Nanobody substitutions against a glycosyltransferase 2-like domain

The site on this glycosyltransferase 2-like domain-containing protein from Flavobacteriales posed a mixed chemical problem. A binder had to cover nonpolar side chains on a helix and neighbouring strands while also meeting polar backbone groups, which are costly to bury without hydrogen-bond partners. All structures here were modelled, so every effect on binding is a prediction, not a measurement.

The target sequence was: MKISIVTINYNDVSGLERTIKSVQKQTSKDFEHIIIDGGSNDASKELIEKNKSRFSYNISEPDQGVYDAMNKGIKKANGDYLLF

The starting binder, a 126-residue nanobody numbered sequentially along its chain, was: QVQLVESGGGPVEAGGSLRLSCAASGRTSSIAFMAWFRQAPGKEREFLSVLNWAGGYTSIADSVKGRFTMSRDPAKITVYLQMNGLKPEDTAVYYCAASSSGLLKIRSIADSFDDWGQGTQVTVSS

Predicted structure:
């Protein structure tokens, strides 16, 4: 079983950092980590770039329409399950 | 453990609009996702839209993108499906579903849902 962990972030760099560190500490490697950032203007983009090698996919852009962030995560997931 | 009641279905002419509602009651604090599905006669149940309850983020199936919109009212613990530009092929029973799990099965999204409504009929005349 492979889990795609999707993290949706907007202007919450401290929450994003806690999430990245939490996923990093997992002892299982049967997951991928996907970051969908909604075009944050805090330090979130810098944090994502710093940790880019940990993610199977990341994007930082303003959300376009009602379904944008979750759709982006679902589209990029390669696992059997999504976890948000 | 969550009871779901759909409403707002009925007959409608092609090109018309309907808004479906699904009110949740019971152990609603455990809801992680709510979703809309439909099942046309003789067809498999089709995923339409899912909403992550905590963040309010939604996803919509490509087949209805641009015509259908899912939204919520957190105070009423209710989700909606706004259906515009209705076509005869949209004729189906529409179901609301809720899941307490934070996991969605990517290749069988319906299997992620524990609680289902009884459905509301939408009939689109040509």

At the start, the binder's CDR3 lay along target residues G79 to L83, with backbone hydrogen bonds from binder L104 to target L82 and from binder I106 to target D80. CDR2 and the nearby framework met the target helix at Y67, M70 and N71, while CDR1 reached M70 and F84. Each mutant was made from the best design so far, called the parent, and compared with it.

Honestly, the L103Q mutant looked like a step backward in predicted binding. The parent's CDR3 leucine packed against target Y81 and L83, whereas the mutant could not be placed on the target with confidence. Glutamine's polar amide probably made a poor partner for those largely nonpolar side chains.

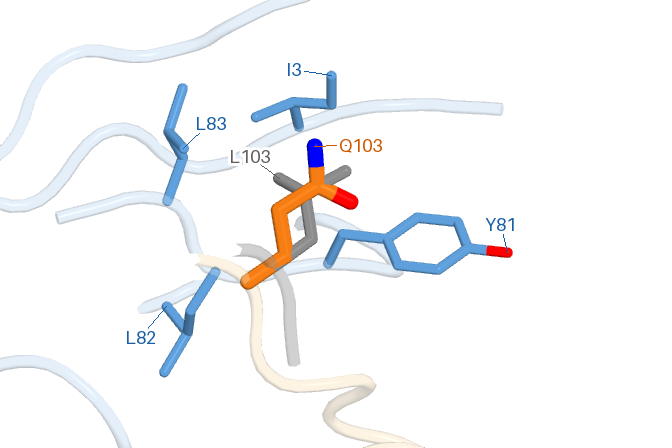
L103Q is shown near target I3, Y81, L82 and L83, with the old side chain gray, the new one orange and the target's residues blue. Only one of the repeated predictions is pictured each time, with dashes for its possible hydrogen bonds; the text goes by what most predictions agree on, which may be fewer bonds.

In the V50P variant, the modelled interaction with the target was weakened. Binder V50, in CDR2, had only grazed target M70, so its contacts did little to explain why the mutant had no reliable pose. Proline lacks a backbone NH and may have disturbed the nanobody's own strand.

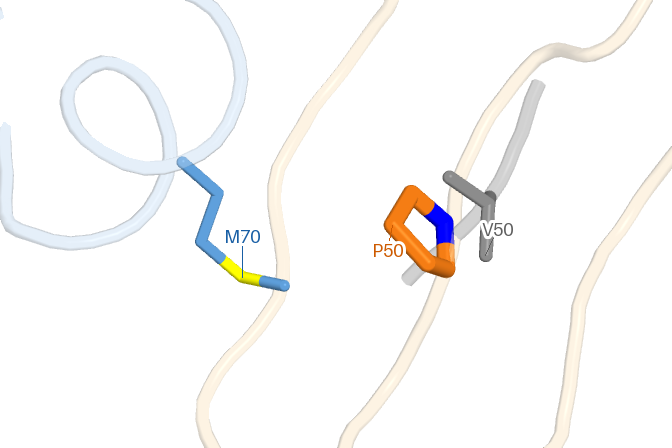
V50P is shown beside target M70.

The predicted effect of Y57L with S59W, judged against the parent, was a reduction in binding. In CDR2, Y57 had packed on target I8 and M70, and S59 had rested on M70 while hydrogen-bonding to N71. The pair removed an aromatic ring at one position and swapped a small hydroxyl for a bulky indole at the other. No dependable complex emerged, and either substitution could have been responsible.

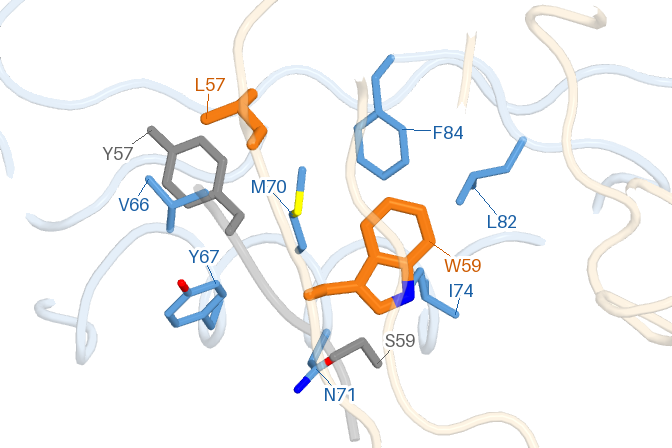
Y57L and S59W are shown with target V66, Y67, M70, N71, I74, L82 and F84.

The variant carrying G102D and L104Y was expected to bind less tightly than the parent. Binder G102 had brushed target L82, L83 and F84, while L104 both packed on L82 and paired with its backbone. The mutant's placement was uncertain. A carboxylate beside nonpolar residues and a large ring in place of leucine were both plausible, inseparable causes.

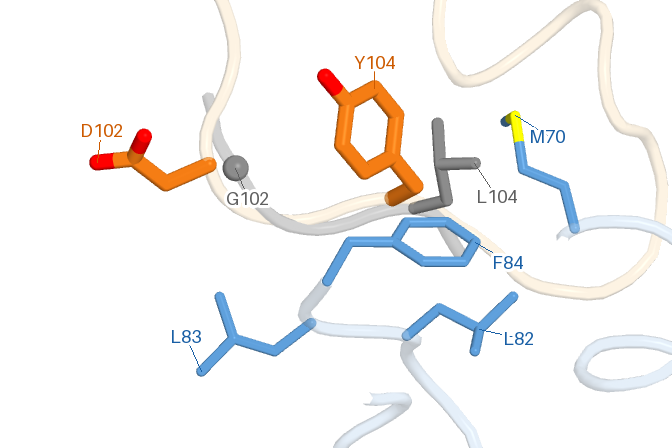
G102D and L104Y are shown with target M70, L82, L83 and F84.

The T58E and L103V double mutant looked like a setback in the predictions. Binder T58, in CDR2, had lain against target Y67, and L103 against Y81 and L83. Glutamate brought a charge to the first contact, and valine shortened the reach of the second while keeping it nonpolar. With no trustworthy pose, the loss could not be assigned to either.

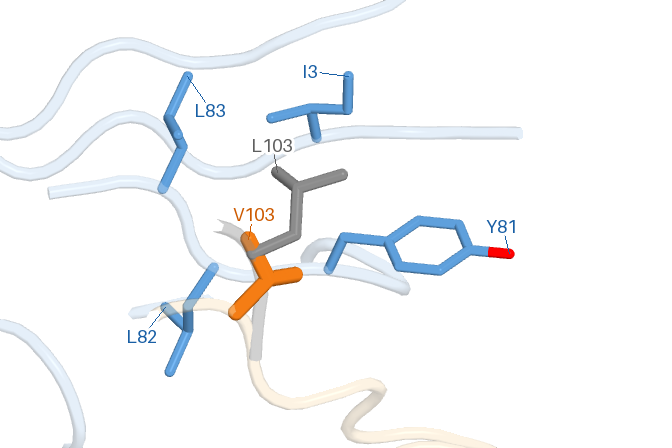
L103V is shown with target I3, Y81, L82 and L83.

In the variant with F33P and L103R, the computed interaction was weakened. The ring of binder F33, in CDR1, had covered target M70 and F84, a span that proline could hardly match. Arginine meanwhile put a charge where leucine had met target Y81 and L83. The binding geometry was left unresolved, and both substitutions may have contributed.

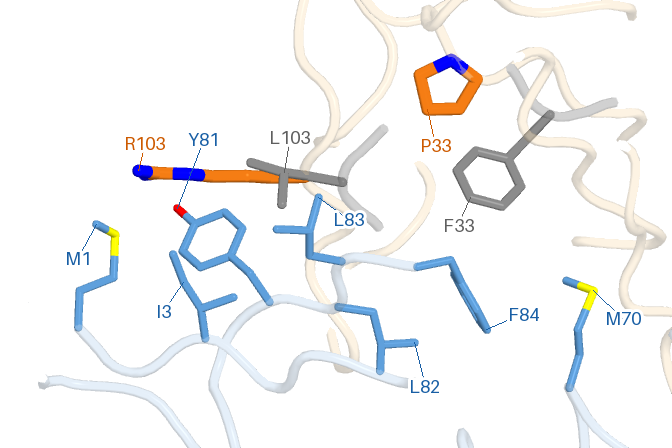
F33P and L103R are shown with target M1, I3, M70, Y81, L82, L83 and F84.

The effect of L104N on predicted binding was a reduction. Asparagine could in principle still make the backbone hydrogen bond to target L82, yet the mutant had no convincing pose. This suggested that the leucine side chain's fit against L82 mattered too, and that a shorter, polar group could not replace it.

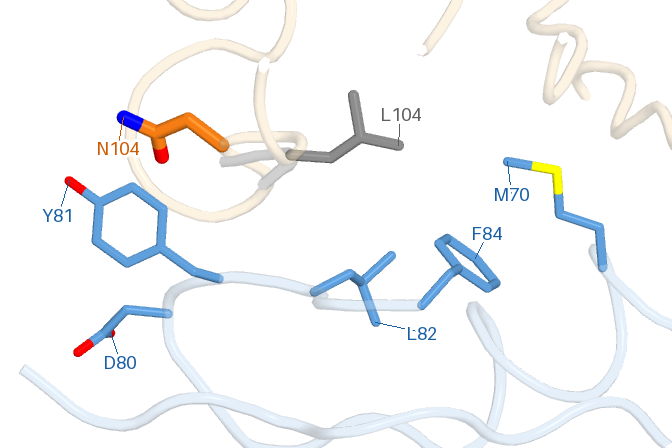
L104N, laid onto the parent's pose, is shown with target M70, D80, Y81, L82 and F84.

The variant combining L103D and L104F was predicted to bind less tightly than the parent. Together the two leucines had packed on target Y81, L82 and L83. Aspartate placed a charge against that stretch, and phenylalanine replaced a branched chain with a flat ring. The complex was too uncertain to separate their effects.

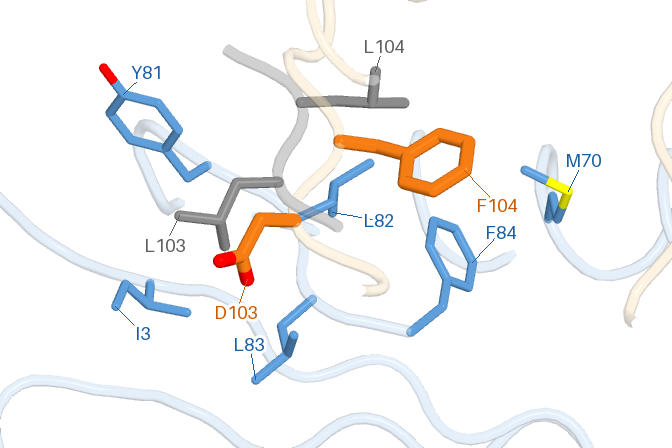
L103D and L104F are shown with target I3, M70, Y81, L82, L83 and F84.

Honestly, the L104I mutant looked like a step backward in modelled binding. Isoleucine matches leucine in size and nonpolar character but branches closer to the backbone, and even this left the binder without a well-defined position. Taken with the other replacements at 104, it implied that the contact with target L82 depended on shape as well as hydrophobicity.

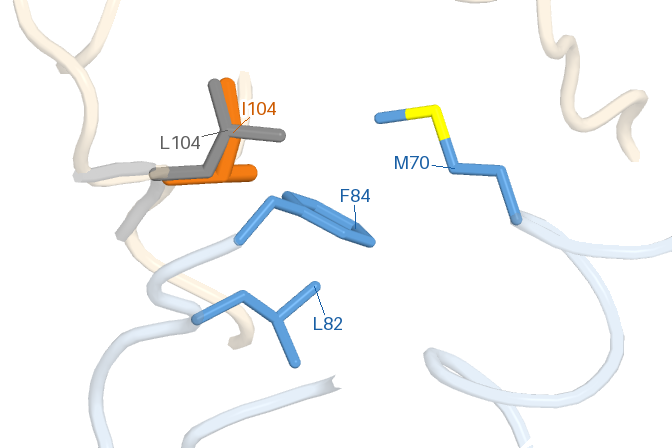
L104I is shown with target M70, L82 and F84.

In the I106V variant, the predicted interaction was roughly preserved. Binder I106, in CDR3, had packed on target G79, D80, Y81 and L82. Valine gave up G79 but kept the other three and the backbone hydrogen bond to D80, so the extra carbon apparently added little. The parent stayed unchanged.

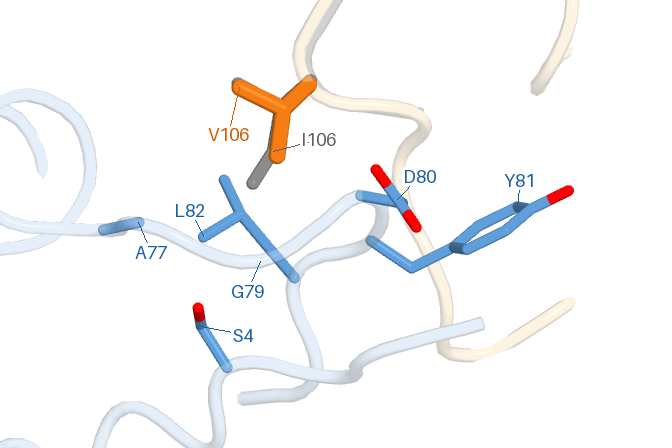
I106V is shown with target S4, A77, G79, D80, Y81 and L82.

The computed effect of I106K on binding was an improvement. Lysine lost the isoleucine's packing, retained the backbone bond to target D80, and added a hydrogen bond to the backbone of target A77. That residue sits in the loop just past the helix, where a long side chain ending in a donor could plausibly reach a free carbonyl. This mutant became the parent.

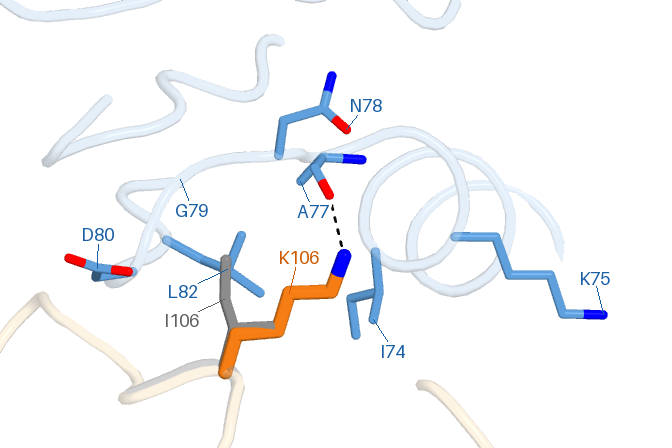
I106K is shown with target I74, K75, A77, N78, G79, D80 and L82.

The F33Y variant was expected to bind more tightly than its parent. Tyrosine kept the ring against target M70 and F84 and gained a hydrogen bond to the F84 backbone, while binder L103 picked up packing on target I3. The added hydroxyl seemed to supply a polar contact at no cost in nonpolar coverage. F33Y was carried forward alongside I106K.

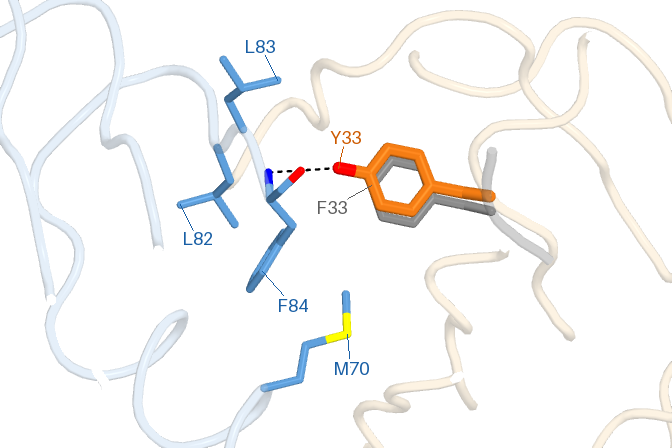
F33Y is shown with target M70, L82, L83 and F84.

The S59T mutant looked like a step backward for predicted affinity. Threonine packed on target M70 and I74 but lost serine's hydrogen bond to N71, and the backbone bond from binder framework residue I60 to N71 disappeared too. The extra methyl group may have nudged this segment out of position, costing more than the new packing repaid.

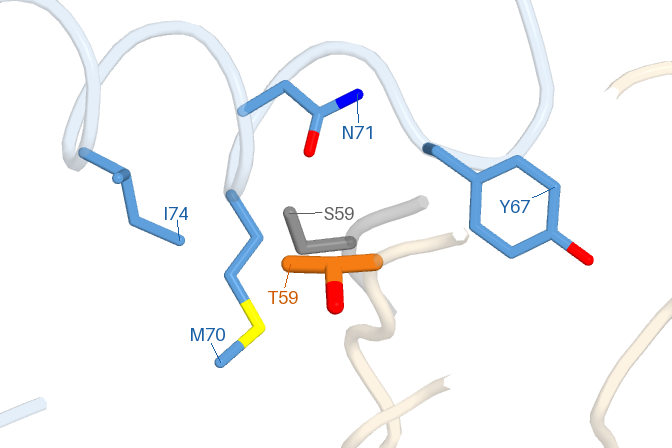
S59T is shown with target Y67, M70, N71 and I74.

In the S59Q variant, the modelled interaction was greatly weakened. Glutamine can form hydrogen bonds, but it is much longer than the serine that had met target M70 and N71, and no credible pose was found. Every replacement tried at 59 was larger than serine, which pointed to limited room against the helix.

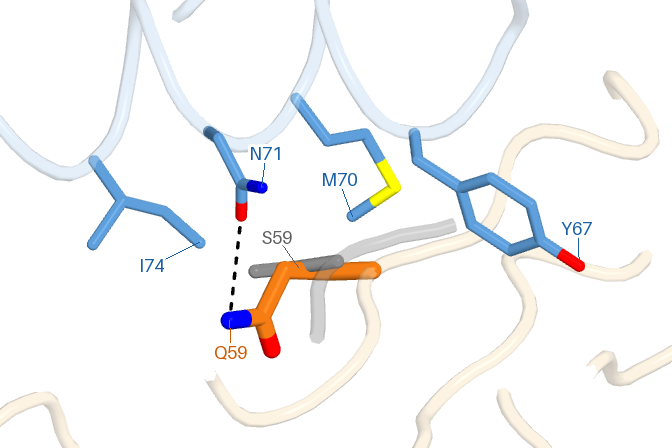
S59Q is shown with target Y67, M70, N71 and I74.

The effect of T58P on computed binding was a reduction. In this parent, binder T58 only skimmed target V66, Y67, M70 and N71, whereas proline packed on V66 and Y67. The closer contact did not explain the loss, although proline's constraint on the CDR2 backbone might have.

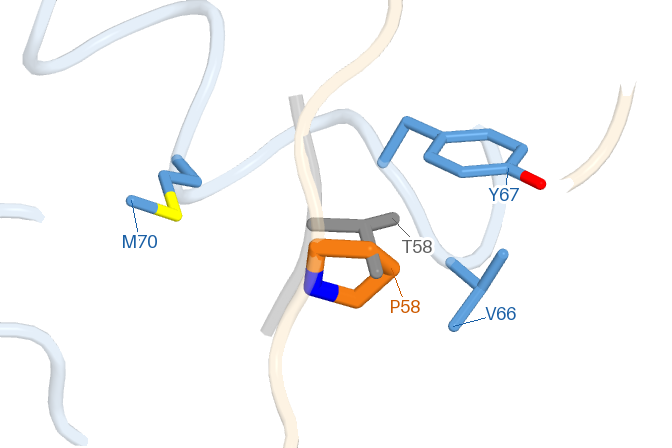
T58P is shown with target V66, Y67 and M70.

The L103G variant was predicted to bind far less tightly than the parent. Leucine had packed on target I3, Y81 and L83, but glycine made only glancing contact with Y81, L82 and L83, and binder I60 lost its packing on target Y67. Elsewhere, binder S59 packed on target N71, binder K65 formed a salt bridge with target D68, and binder S101 hydrogen-bonded to target Y81. These gains apparently could not make up for the missing nonpolar side chain.

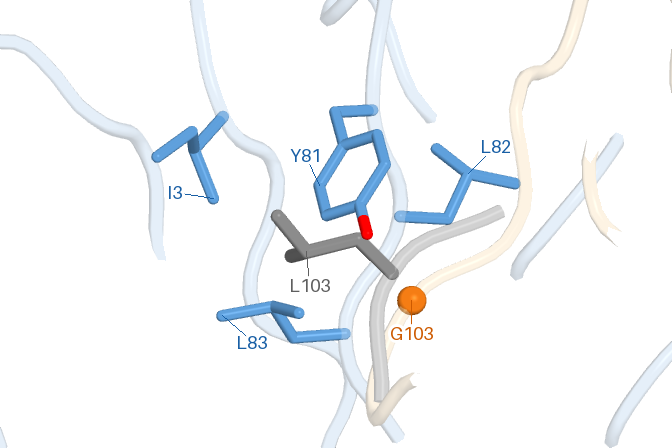
L103G is shown with target I3, Y81, L82 and L83.

Honestly, the L103P mutant looked like a large step backward in predicted binding. No reliable arrangement of the complex was obtained. Although nonpolar, proline probably lacked leucine's reach toward target I3, Y81 and L83, and it may also have bent CDR3 right beside its backbone pairing with L82.

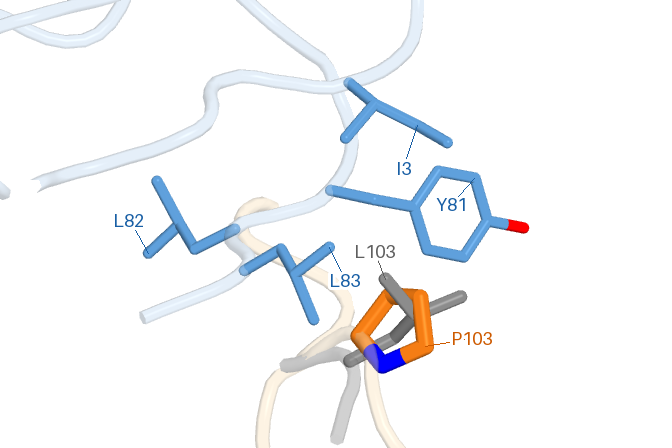
L103P is shown with target I3, Y81, L82 and L83.

In the variant with T58Y and G102R, the computed interaction was strengthened. Both binder positions had made only marginal contact. Y58 now packed on target V66 and Y67, while R102 lay against target L83 and hydrogen-bonded to the F84 backbone, as suits a long chain with a polar tip. Binder K106 also gained packing on target L82, though binder K65 came near the like charge of target K75. Neither substitution was tried alone, and proline had reached the same two residues from 58 without benefit, so the credit could not be divided. Both were kept in the new parent.

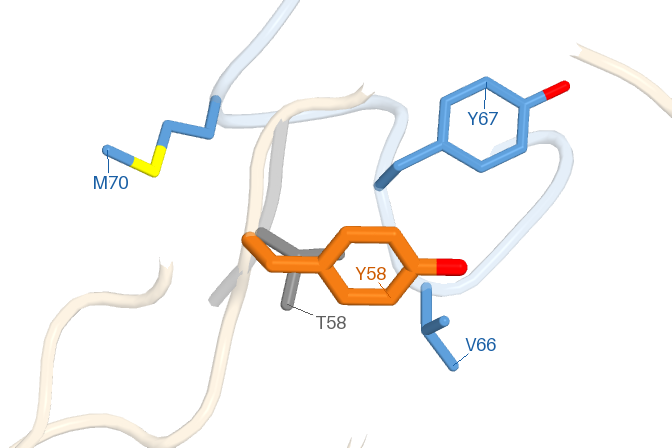
T58Y is shown with target V66, Y67 and M70.

The predicted effect of V50M with L103Q was a large reduction in binding. Methionine packed on target M70, which valine had merely grazed, and the like-charge approach of binder K65 to target K75 was gone. However, Q103 made only faint contact with target I3, Y81, L82 and L83 in place of leucine's packing. L103Q had already lost ground alone and was the likelier cause, leaving the value of V50M unknown. The parent was retained.

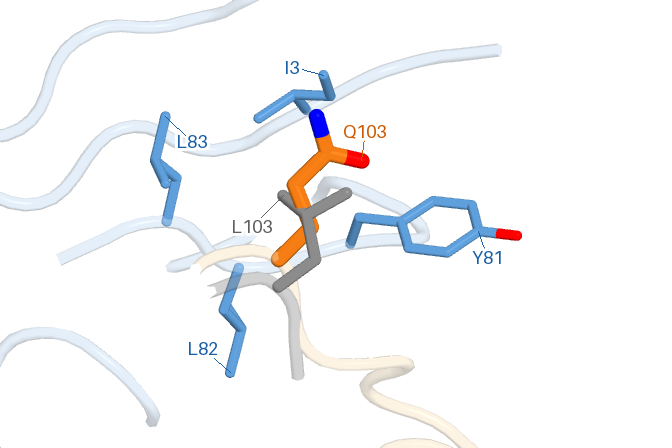
L103Q is shown with target I3, Y81, L82 and L83.

The best design overall carried F33Y, T58Y, G102R and I106K. It was predicted to bind far better than the start, with moderate confidence in the modelled interface.

Its sequence was: QVQLVESGGGPVEAGGSLRLSCAASGRTSSIAYMAWFRQAPGKEREFLSVLNWAGGYYSIADSVKGRFTMSRDPAKITVYLQMNGLKPEDTAVYYCAASSSRLLKKRSIADSFDDWGQGTQVTVSS

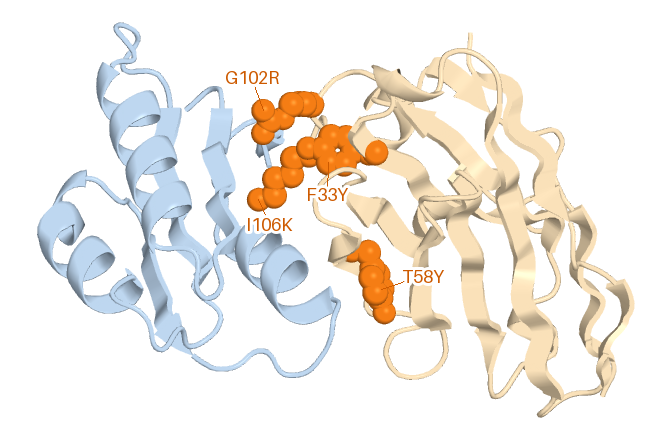
The whole final complex is shown with the target pale blue, the binder pale orange and the side chains that differ from the start as orange spheres.

Taken together, the predictions favored a CDR3 paired with the target backbone at D80 and L82, with leucine at both binder 103 and 104. L103 covered target I3, Y81 and L83, and L104, which bonded to L82, packed on F84 in the final model. On the helix, they favored a small serine at binder 59, which together with the I60 backbone hydrogen-bonded to target N71. Binder Y57 covered target I8, M70 and F84, though it was never varied alone.

Around that core, the predictions favored side chains that offered hydrogen bonds to the target backbone: tyrosine at binder 33 for F84 and lysine at 106 for A77. Arginine at 102, also reaching F84, and tyrosine at 58, against V66 and Y67, were supported only as a pair. The models argued against polar, charged or shortened side chains at 103, even conservative replacement of L104, extra bulk at 59, and proline at the positions where it was tried.